Designing a minibinder for a DUF1080 domain-containing protein

The target is a DUF1080 domain-containing protein from Sphingomonadales, possibly just one domain of it.

Target sequence: MKTQEDEDWAVLRCEAQGGIGLTLNYYDARDDLELVRPGRPPVQIGIPNLAGGGFNKLGDTVEWCGTVEGGAFRPDALIVRNNAIENSERPERSTSFLTVIDIAQGCAVAQVRPGSGQNERARKIADWPGRPCLREGGAPP

Starting minibinder: VVRLSGVPFATVRLKIPGFRDAVYVFAPLDPSDDAVREAVIEDYDGRPYDARIYFRGNDLFVEIEPL

All structures and effects described here are computed predictions and may not reflect real binding.

Is L14F/Y24D deleterious to binding of the target? Yes, it is predicted to be. In the parent, meaning the best design so far, Leu14 on the binder's first strand rests against target Val68 and Phe73, while Tyr24 on its second strand meets target Arg123. The variant cannot be placed reliably. A bulkier residue may crowd the hydrophobic patch, or aspartate may be a poor substitute for the tyrosine ring.

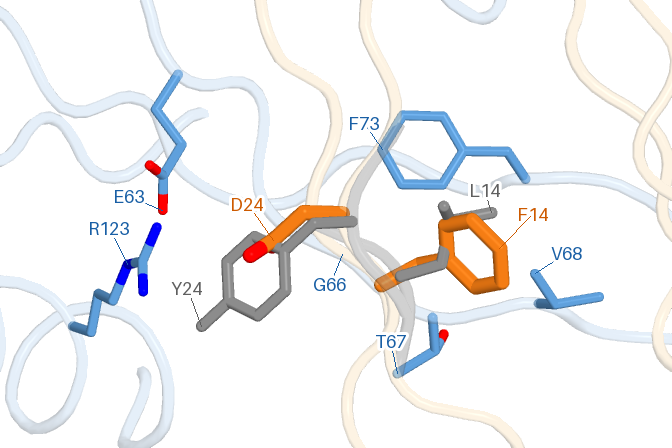
L14F/Y24D near Val68, Phe73 and Arg123, with old side chains gray, new ones orange and target residues blue. Throughout, dashed lines are the polar contacts of just the one model drawn; the text follows the consensus of the predictions, so the two can differ.

Is V2L better, worse or the same as the parent? Worse, by prediction. Binder Val2, in the N-terminal loop, only grazes target Gln4, yet with leucine the binding mode becomes uncertain. So faint a contact does not explain the loss.

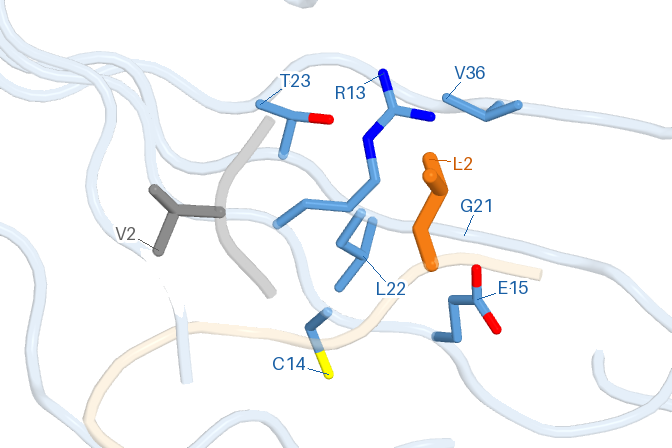
V2L overlaid on the parent's pose, near target Arg13, Cys14 and Glu15.

Does F9L/R13F/Y24H make this a weaker binder? Yes, much weaker in the prediction, with no dependable pose. The parent's first strand pairs with a target strand, Phe9 making a backbone hydrogen bond to target Val62, and Arg13 to Trp64 and Gly66. Arg13 also forms a salt bridge with Asp127 on a target helix. Phenylalanine cannot supply that charge, a plausible cost, though the other mutations may contribute.

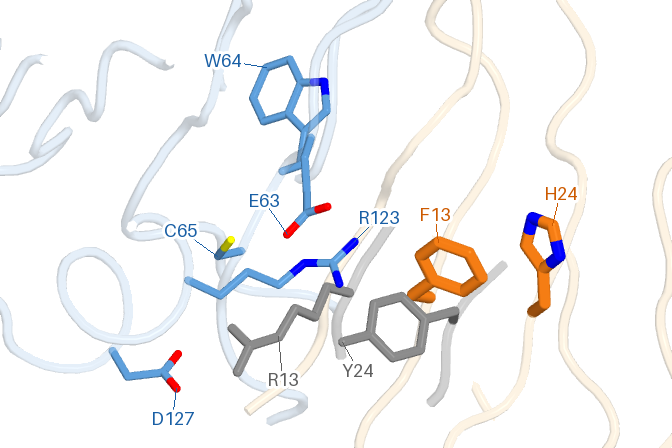
R13F/Y24H near target Glu63, Arg123 and Asp127.

Should L14E/F55E go into an affinity-maturation round? No; it seems to undermine predicted binding severely, leaving no trustworthy complex. Glutamate at binder position 14 would bring a charge against the target's nonpolar Val68 and Phe73. Phe55, on the binder's fourth strand, has no stable target contact, but replacing it could disturb the fold.

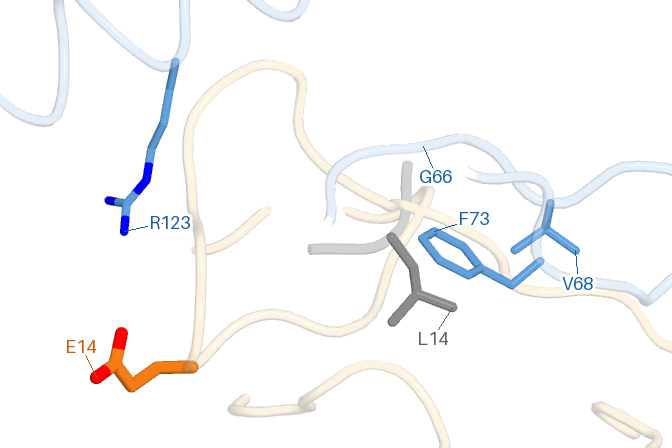
L14E overlaid on the parent's pose, near target Val68 and Phe73.

Is binding preserved in R13K/L14N/K15R? No, it is expected to fall sharply, and the pose is unresolved. Binder Lys15, like Arg13, pairs with target Asp127, and both substitutions keep the positive charge. That makes polar asparagine in place of hydrophobic Leu14 a natural suspect, although the shapes of the basic side chains may matter too.

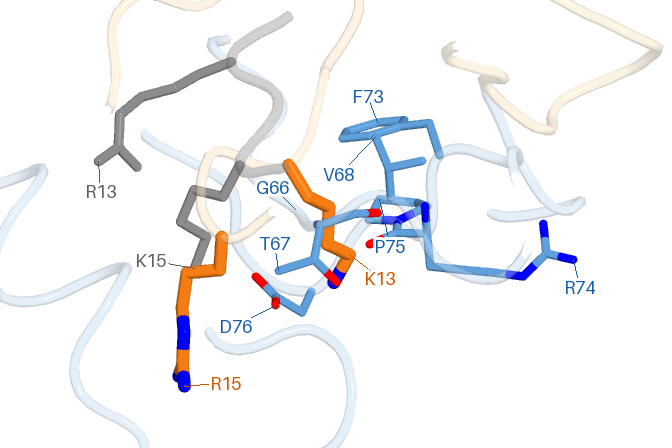
R13K/K15R overlaid on the parent's pose, near target Thr67, Val68 and Asp76.

Is F9Y/K15P/Y24L deleterious? Yes, strongly so in the prediction, which finds no convincing arrangement. The backbone of binder Lys15 hydrogen-bonds to target Gly66 and Val68. Proline has neither an amide hydrogen nor a charge, so it probably disrupts both strand pairing and the salt bridge. The effects at positions 9 and 24 cannot be separated out.

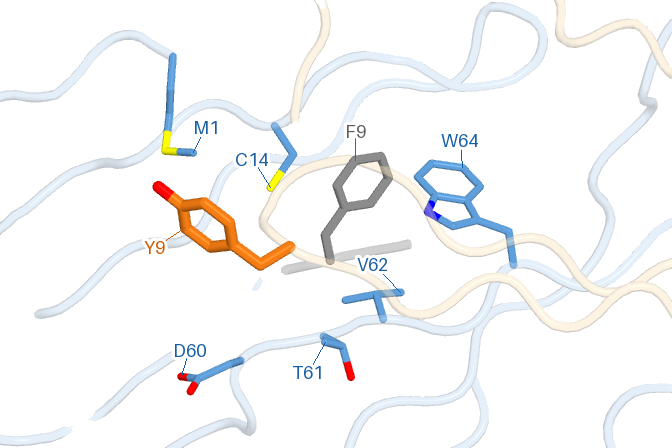
F9Y near target Asp60, Thr61 and Val62.

How does V7F/T11L/V12L compare with the parent? It is predicted to bind better, in a shifted pose, and becomes the new parent. Binder Val7 had no lasting contact, whereas Phe7 reaches from its loop to target Leu24, Gly59, Asp60, Val62 and Val80. On the first strand, Leu11 keeps threonine's contacts with target Glu63 and Trp64 and adds a backbone bond to Val62. Position 12 trades target Phe73 for Gln17 and Trp64, and binder Arg13 gains a salt bridge to Glu63. Larger hydrophobic side chains plausibly cover more surface, but this variant cannot apportion the credit.

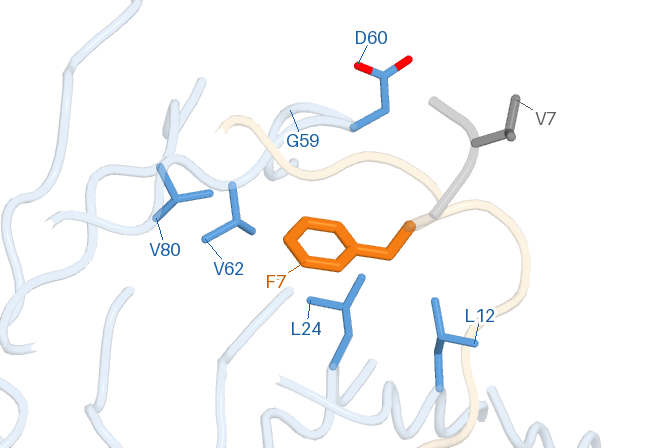
V7F near target Leu24, Val62 and Val80, with the old binder overlaid on the new pose.

Does R3T weaken the binder? No, predicted binding is equivalent, and the parent stays. Binder Arg3 makes a backbone bond to target Ala10 and touches Val11, while threonine holds no steady contact. These loop contacts appear dispensable.

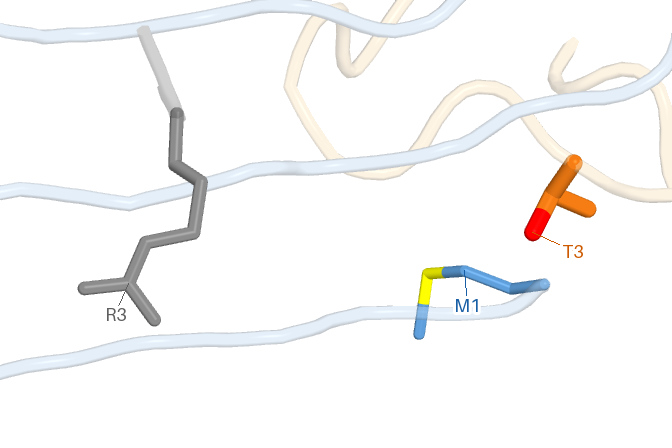
R3T near target Met1, with the old binder overlaid on the new pose.

Should I16Q/L60P go forward? No; predicted binding suffers badly, and no clear pose emerges. Binder Ile16, just past the first strand, leans on target Val68. Leu60, on the fifth strand, meets target Phe73 through both side chain and backbone. Glutamine makes the first contact polar, and proline may distort the strand carrying the second.

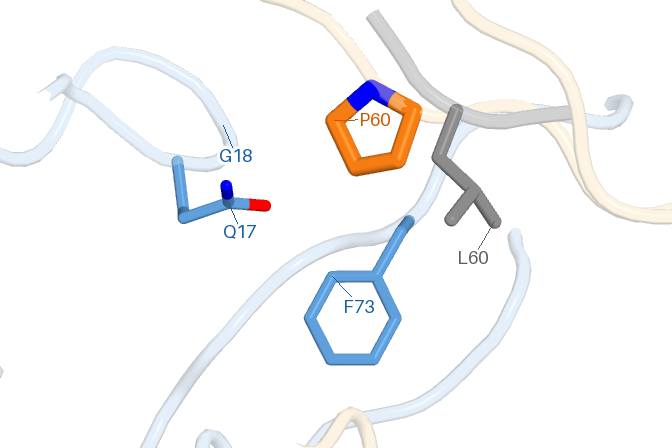
L60P near target Gln17, Gly18 and Phe73.

Is binding preserved in L4M/I16V? Yes, essentially, according to the prediction, so the parent is unchanged. Binder position 4 gives up its backbone bond and packing with target Ala10 and merely brushes Cys14. Val16 still reaches target Val68, suggesting that a smaller hydrophobic residue suffices there.

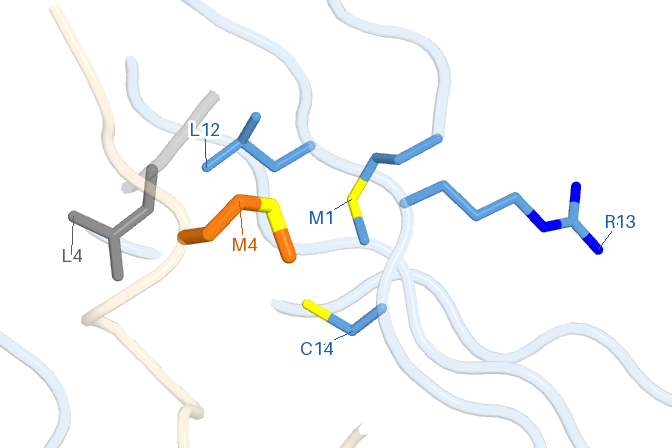
L4M near target Leu12 and Cys14, with the old binder overlaid on the new pose.

Is V2I/L12Q deleterious? Yes, the predicted loss is large, and the binder has no well-defined placement. Binder Val2 only skims target Asn25 and Tyr26, whereas Leu12 lies against Gln17 and Trp64. Polar glutamine probably suits the tryptophan ring poorly, though position 2 cannot be excused, given the earlier V2L result.

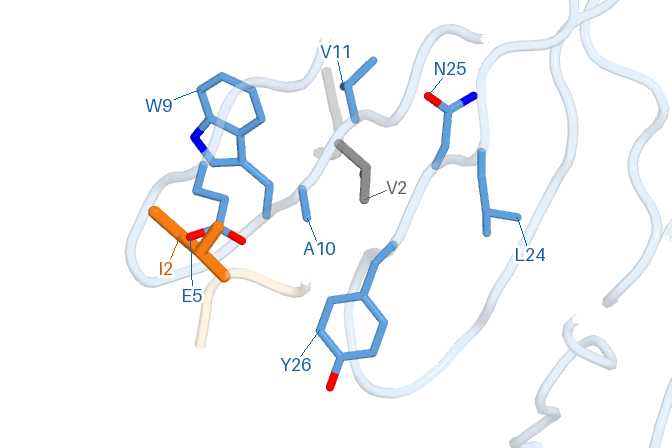
V2I overlaid on the parent's pose, near target Asn25 and Tyr26.

Is F9L alone better, worse or the same? Better, by prediction, and it is carried forward. Binder Leu9 keeps the backbone bonds to target Asp60 and Val62 and the contact with Thr61, but no longer presses against Asp60. Elsewhere, the salt bridge from binder Arg13 to Glu63, the backbone bond from binder Leu60 to Phe73 and the contact from binder Phe61 to Ala72 disappear, so the contacts do not explain the gain. The result does suggest that the trouble in F9L/R13F/Y24H lay with the other two mutations.

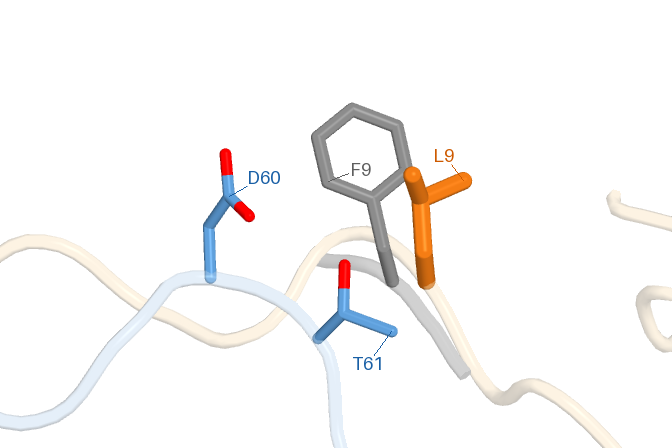
F9L near target Asp60 and Thr61.

Does R13K/F26V make a weaker binder? Yes, a far weaker one is predicted. Binder Lys13 retains the backbone bonds, the contact with target Cys65 and the salt bridge to Asp127, but loses arginine's packing against Glu63 and Arg123. Charge alone may therefore be insufficient. However, Val26 also loses phenylalanine's light touch on target Thr61, and shrinking this second-strand residue could loosen the binder's fold.

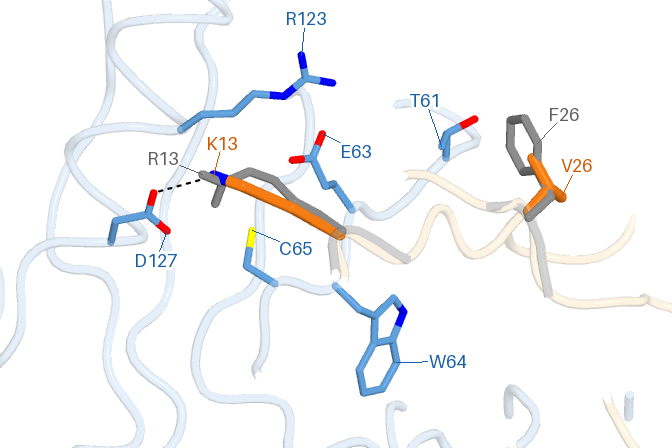
R13K/F26V near target Thr61, Glu63, Arg123 and Asp127.

Should L4Y/G6Y go into the next round? It is optional; predicted binding seems unaffected, and the parent is kept. Binder position 4 exchanges target Ala10, Leu24 and Tyr26 for Leu12, while Tyr6, like the glycine before it, finds no regular partner. Binder Pro31 picks up target Glu15, with no evident net benefit.

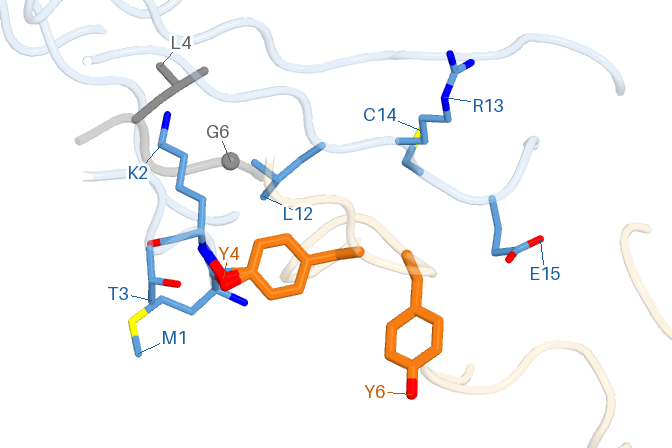
L4Y/G6Y near target Leu12 and Cys14, with the old binder overlaid on the new pose.

Is binding preserved in V2L/G57R? Preserved and improved, the prediction says, making this the new parent. Neither new loop residue holds on to the target, and position 2 actually loses its contact with target Tyr26. Binder Phe61 and Val62 gain packing and a backbone bond, respectively, with target Gly71, while binder Leu4 and Leu14 lose target Leu24 and Val68. Any benefit seems indirect. V2L alone hurt the starting design, so either Arg57 or the changed background may make the difference.

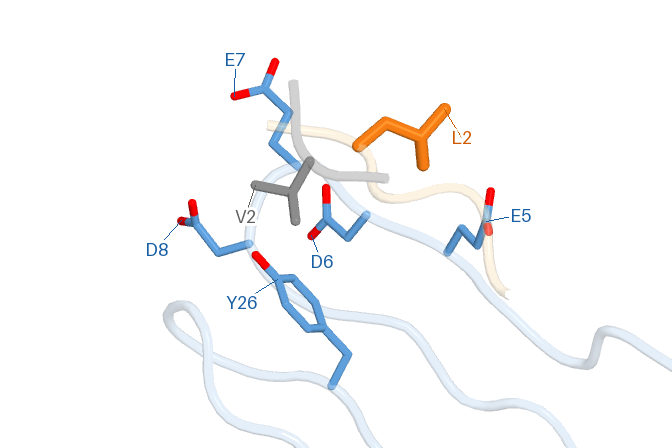
V2L near target Glu5, Asp8 and Tyr26.

Is the reversion L12V deleterious? Yes, heavily, by prediction. Binder Val12 abandons target Gln17 and Trp64 and returns to Phe73. Binder Leu14, Leu60 and Phe61 regain contacts with target Val68, Phe73 and Ala72, yet these do not compensate. This single mutation isolates position 12, where leucine's longer reach toward Trp64 appears to matter.

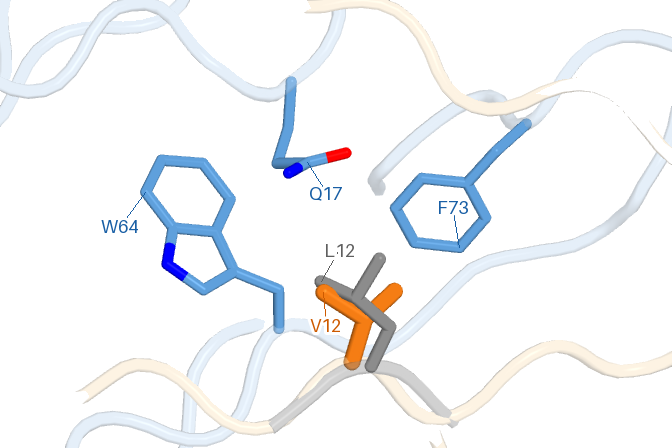
L12V near target Gln17, Trp64 and Phe73.

Where does L9N/R13L stand against the parent? It is predicted to be far worse, without a credible pose. In this parent, Arg13 forms salt bridges to both target Glu63 and Asp127, which leucine cannot do. Asparagine at binder position 9 also replaces a hydrophobic neighbor of target Thr61 with a weaker strand former. Either could be responsible.

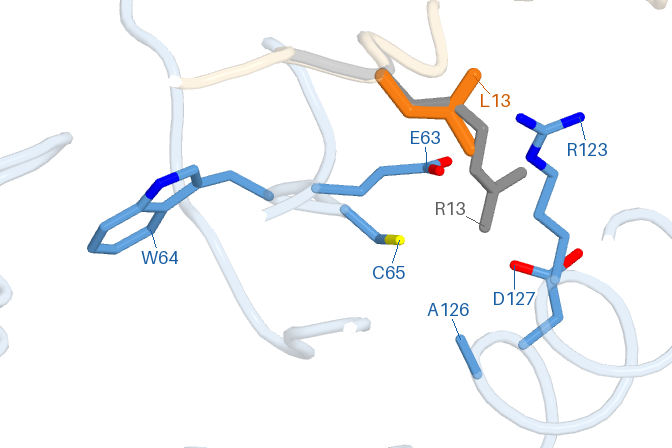
R13L near target Glu63, Arg123 and Asp127.

Does R3S/N58S weaken binding? No, it is computed to be about equal, and the parent stands. Binder Ser3 removes a positive charge near target Lys57, apparently to little effect. Loop residue Ser58 only brushes target Glu15 and Ala16, as asparagine did, along with Gln17 and Gly18.

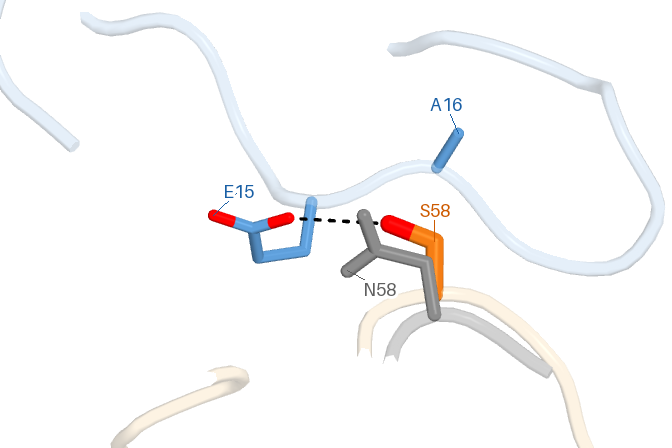
N58S near target Glu15 and Ala16.

Should L4Y/Y24L be taken into maturation? No; it seems to cut predicted binding drastically. Binder position 4 has no persistent contact before or after, but Leu24 loses tyrosine's contact with target Arg123. The pose shifts, separating binder Leu12 from target Gln17 and bringing binder Asp21 near the like-charged Asp127. Since L4Y was tolerated alongside G6Y, losing the aromatic ring, which can stack against arginine, is the likelier cause.

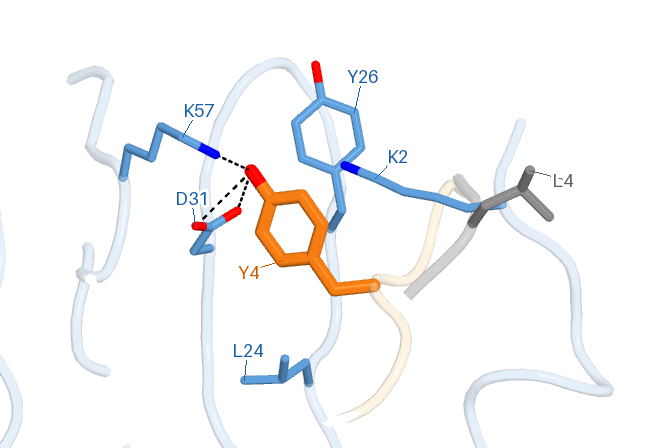
L4Y near target Leu24 and Tyr26, with the old binder overlaid on the new pose.

The best design overall carries V2L/V7F/F9L/T11L/V12L/G57R. It is predicted to bind far better than the starting design, with a confidently modelled interface.

Final sequence: VLRLSGFPLALLRLKIPGFRDAVYVFAPLDPSDDAVREAVIEDYDGRPYDARIYFRRNDLFVEIEPL

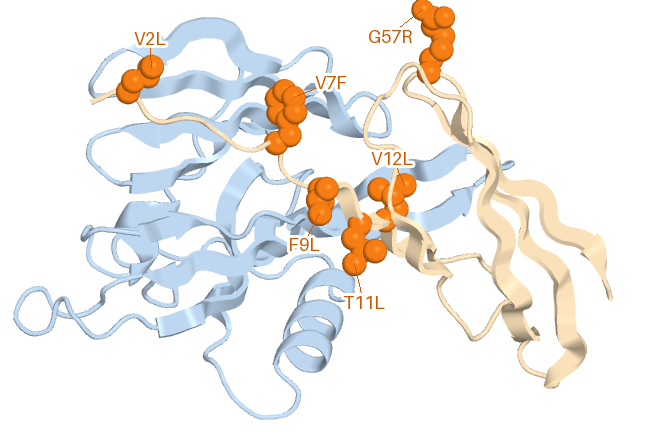
The final complex, with the target pale blue, the binder pale orange and side chains changed from the start as orange spheres.

What, then, does this target want? The predictions favor a binder strand whose residues 9, 11, 13 and 15 pair with the target backbone from Asp60 to Val68. Leucine at binder positions 9 and 12 has the clearest support, each having been tested alone, with Leu12 lying against target Gln17 and Trp64. Leu11 and Phe7, which ends up beside target Leu12 and Cys14, belong to the favored set but were never isolated.

The predictions also favor hydrophobic residues at binder positions 14, 16, 60 and 62 around target Val68 and Phe73. They favor keeping binder Arg13 for target Glu63 and Asp127, Lys15 for Asp76 and Asp127, and Tyr24 for Arg123, although this evidence comes from combined mutations. The changes to avoid are prolines in the contacting strands, polar or charged residues at the hydrophobic contacts, a shorter side chain at 12, and loss of Arg13 or Tyr24. Binder loop positions 3, 4, 6 and 58 appear to offer the most freedom.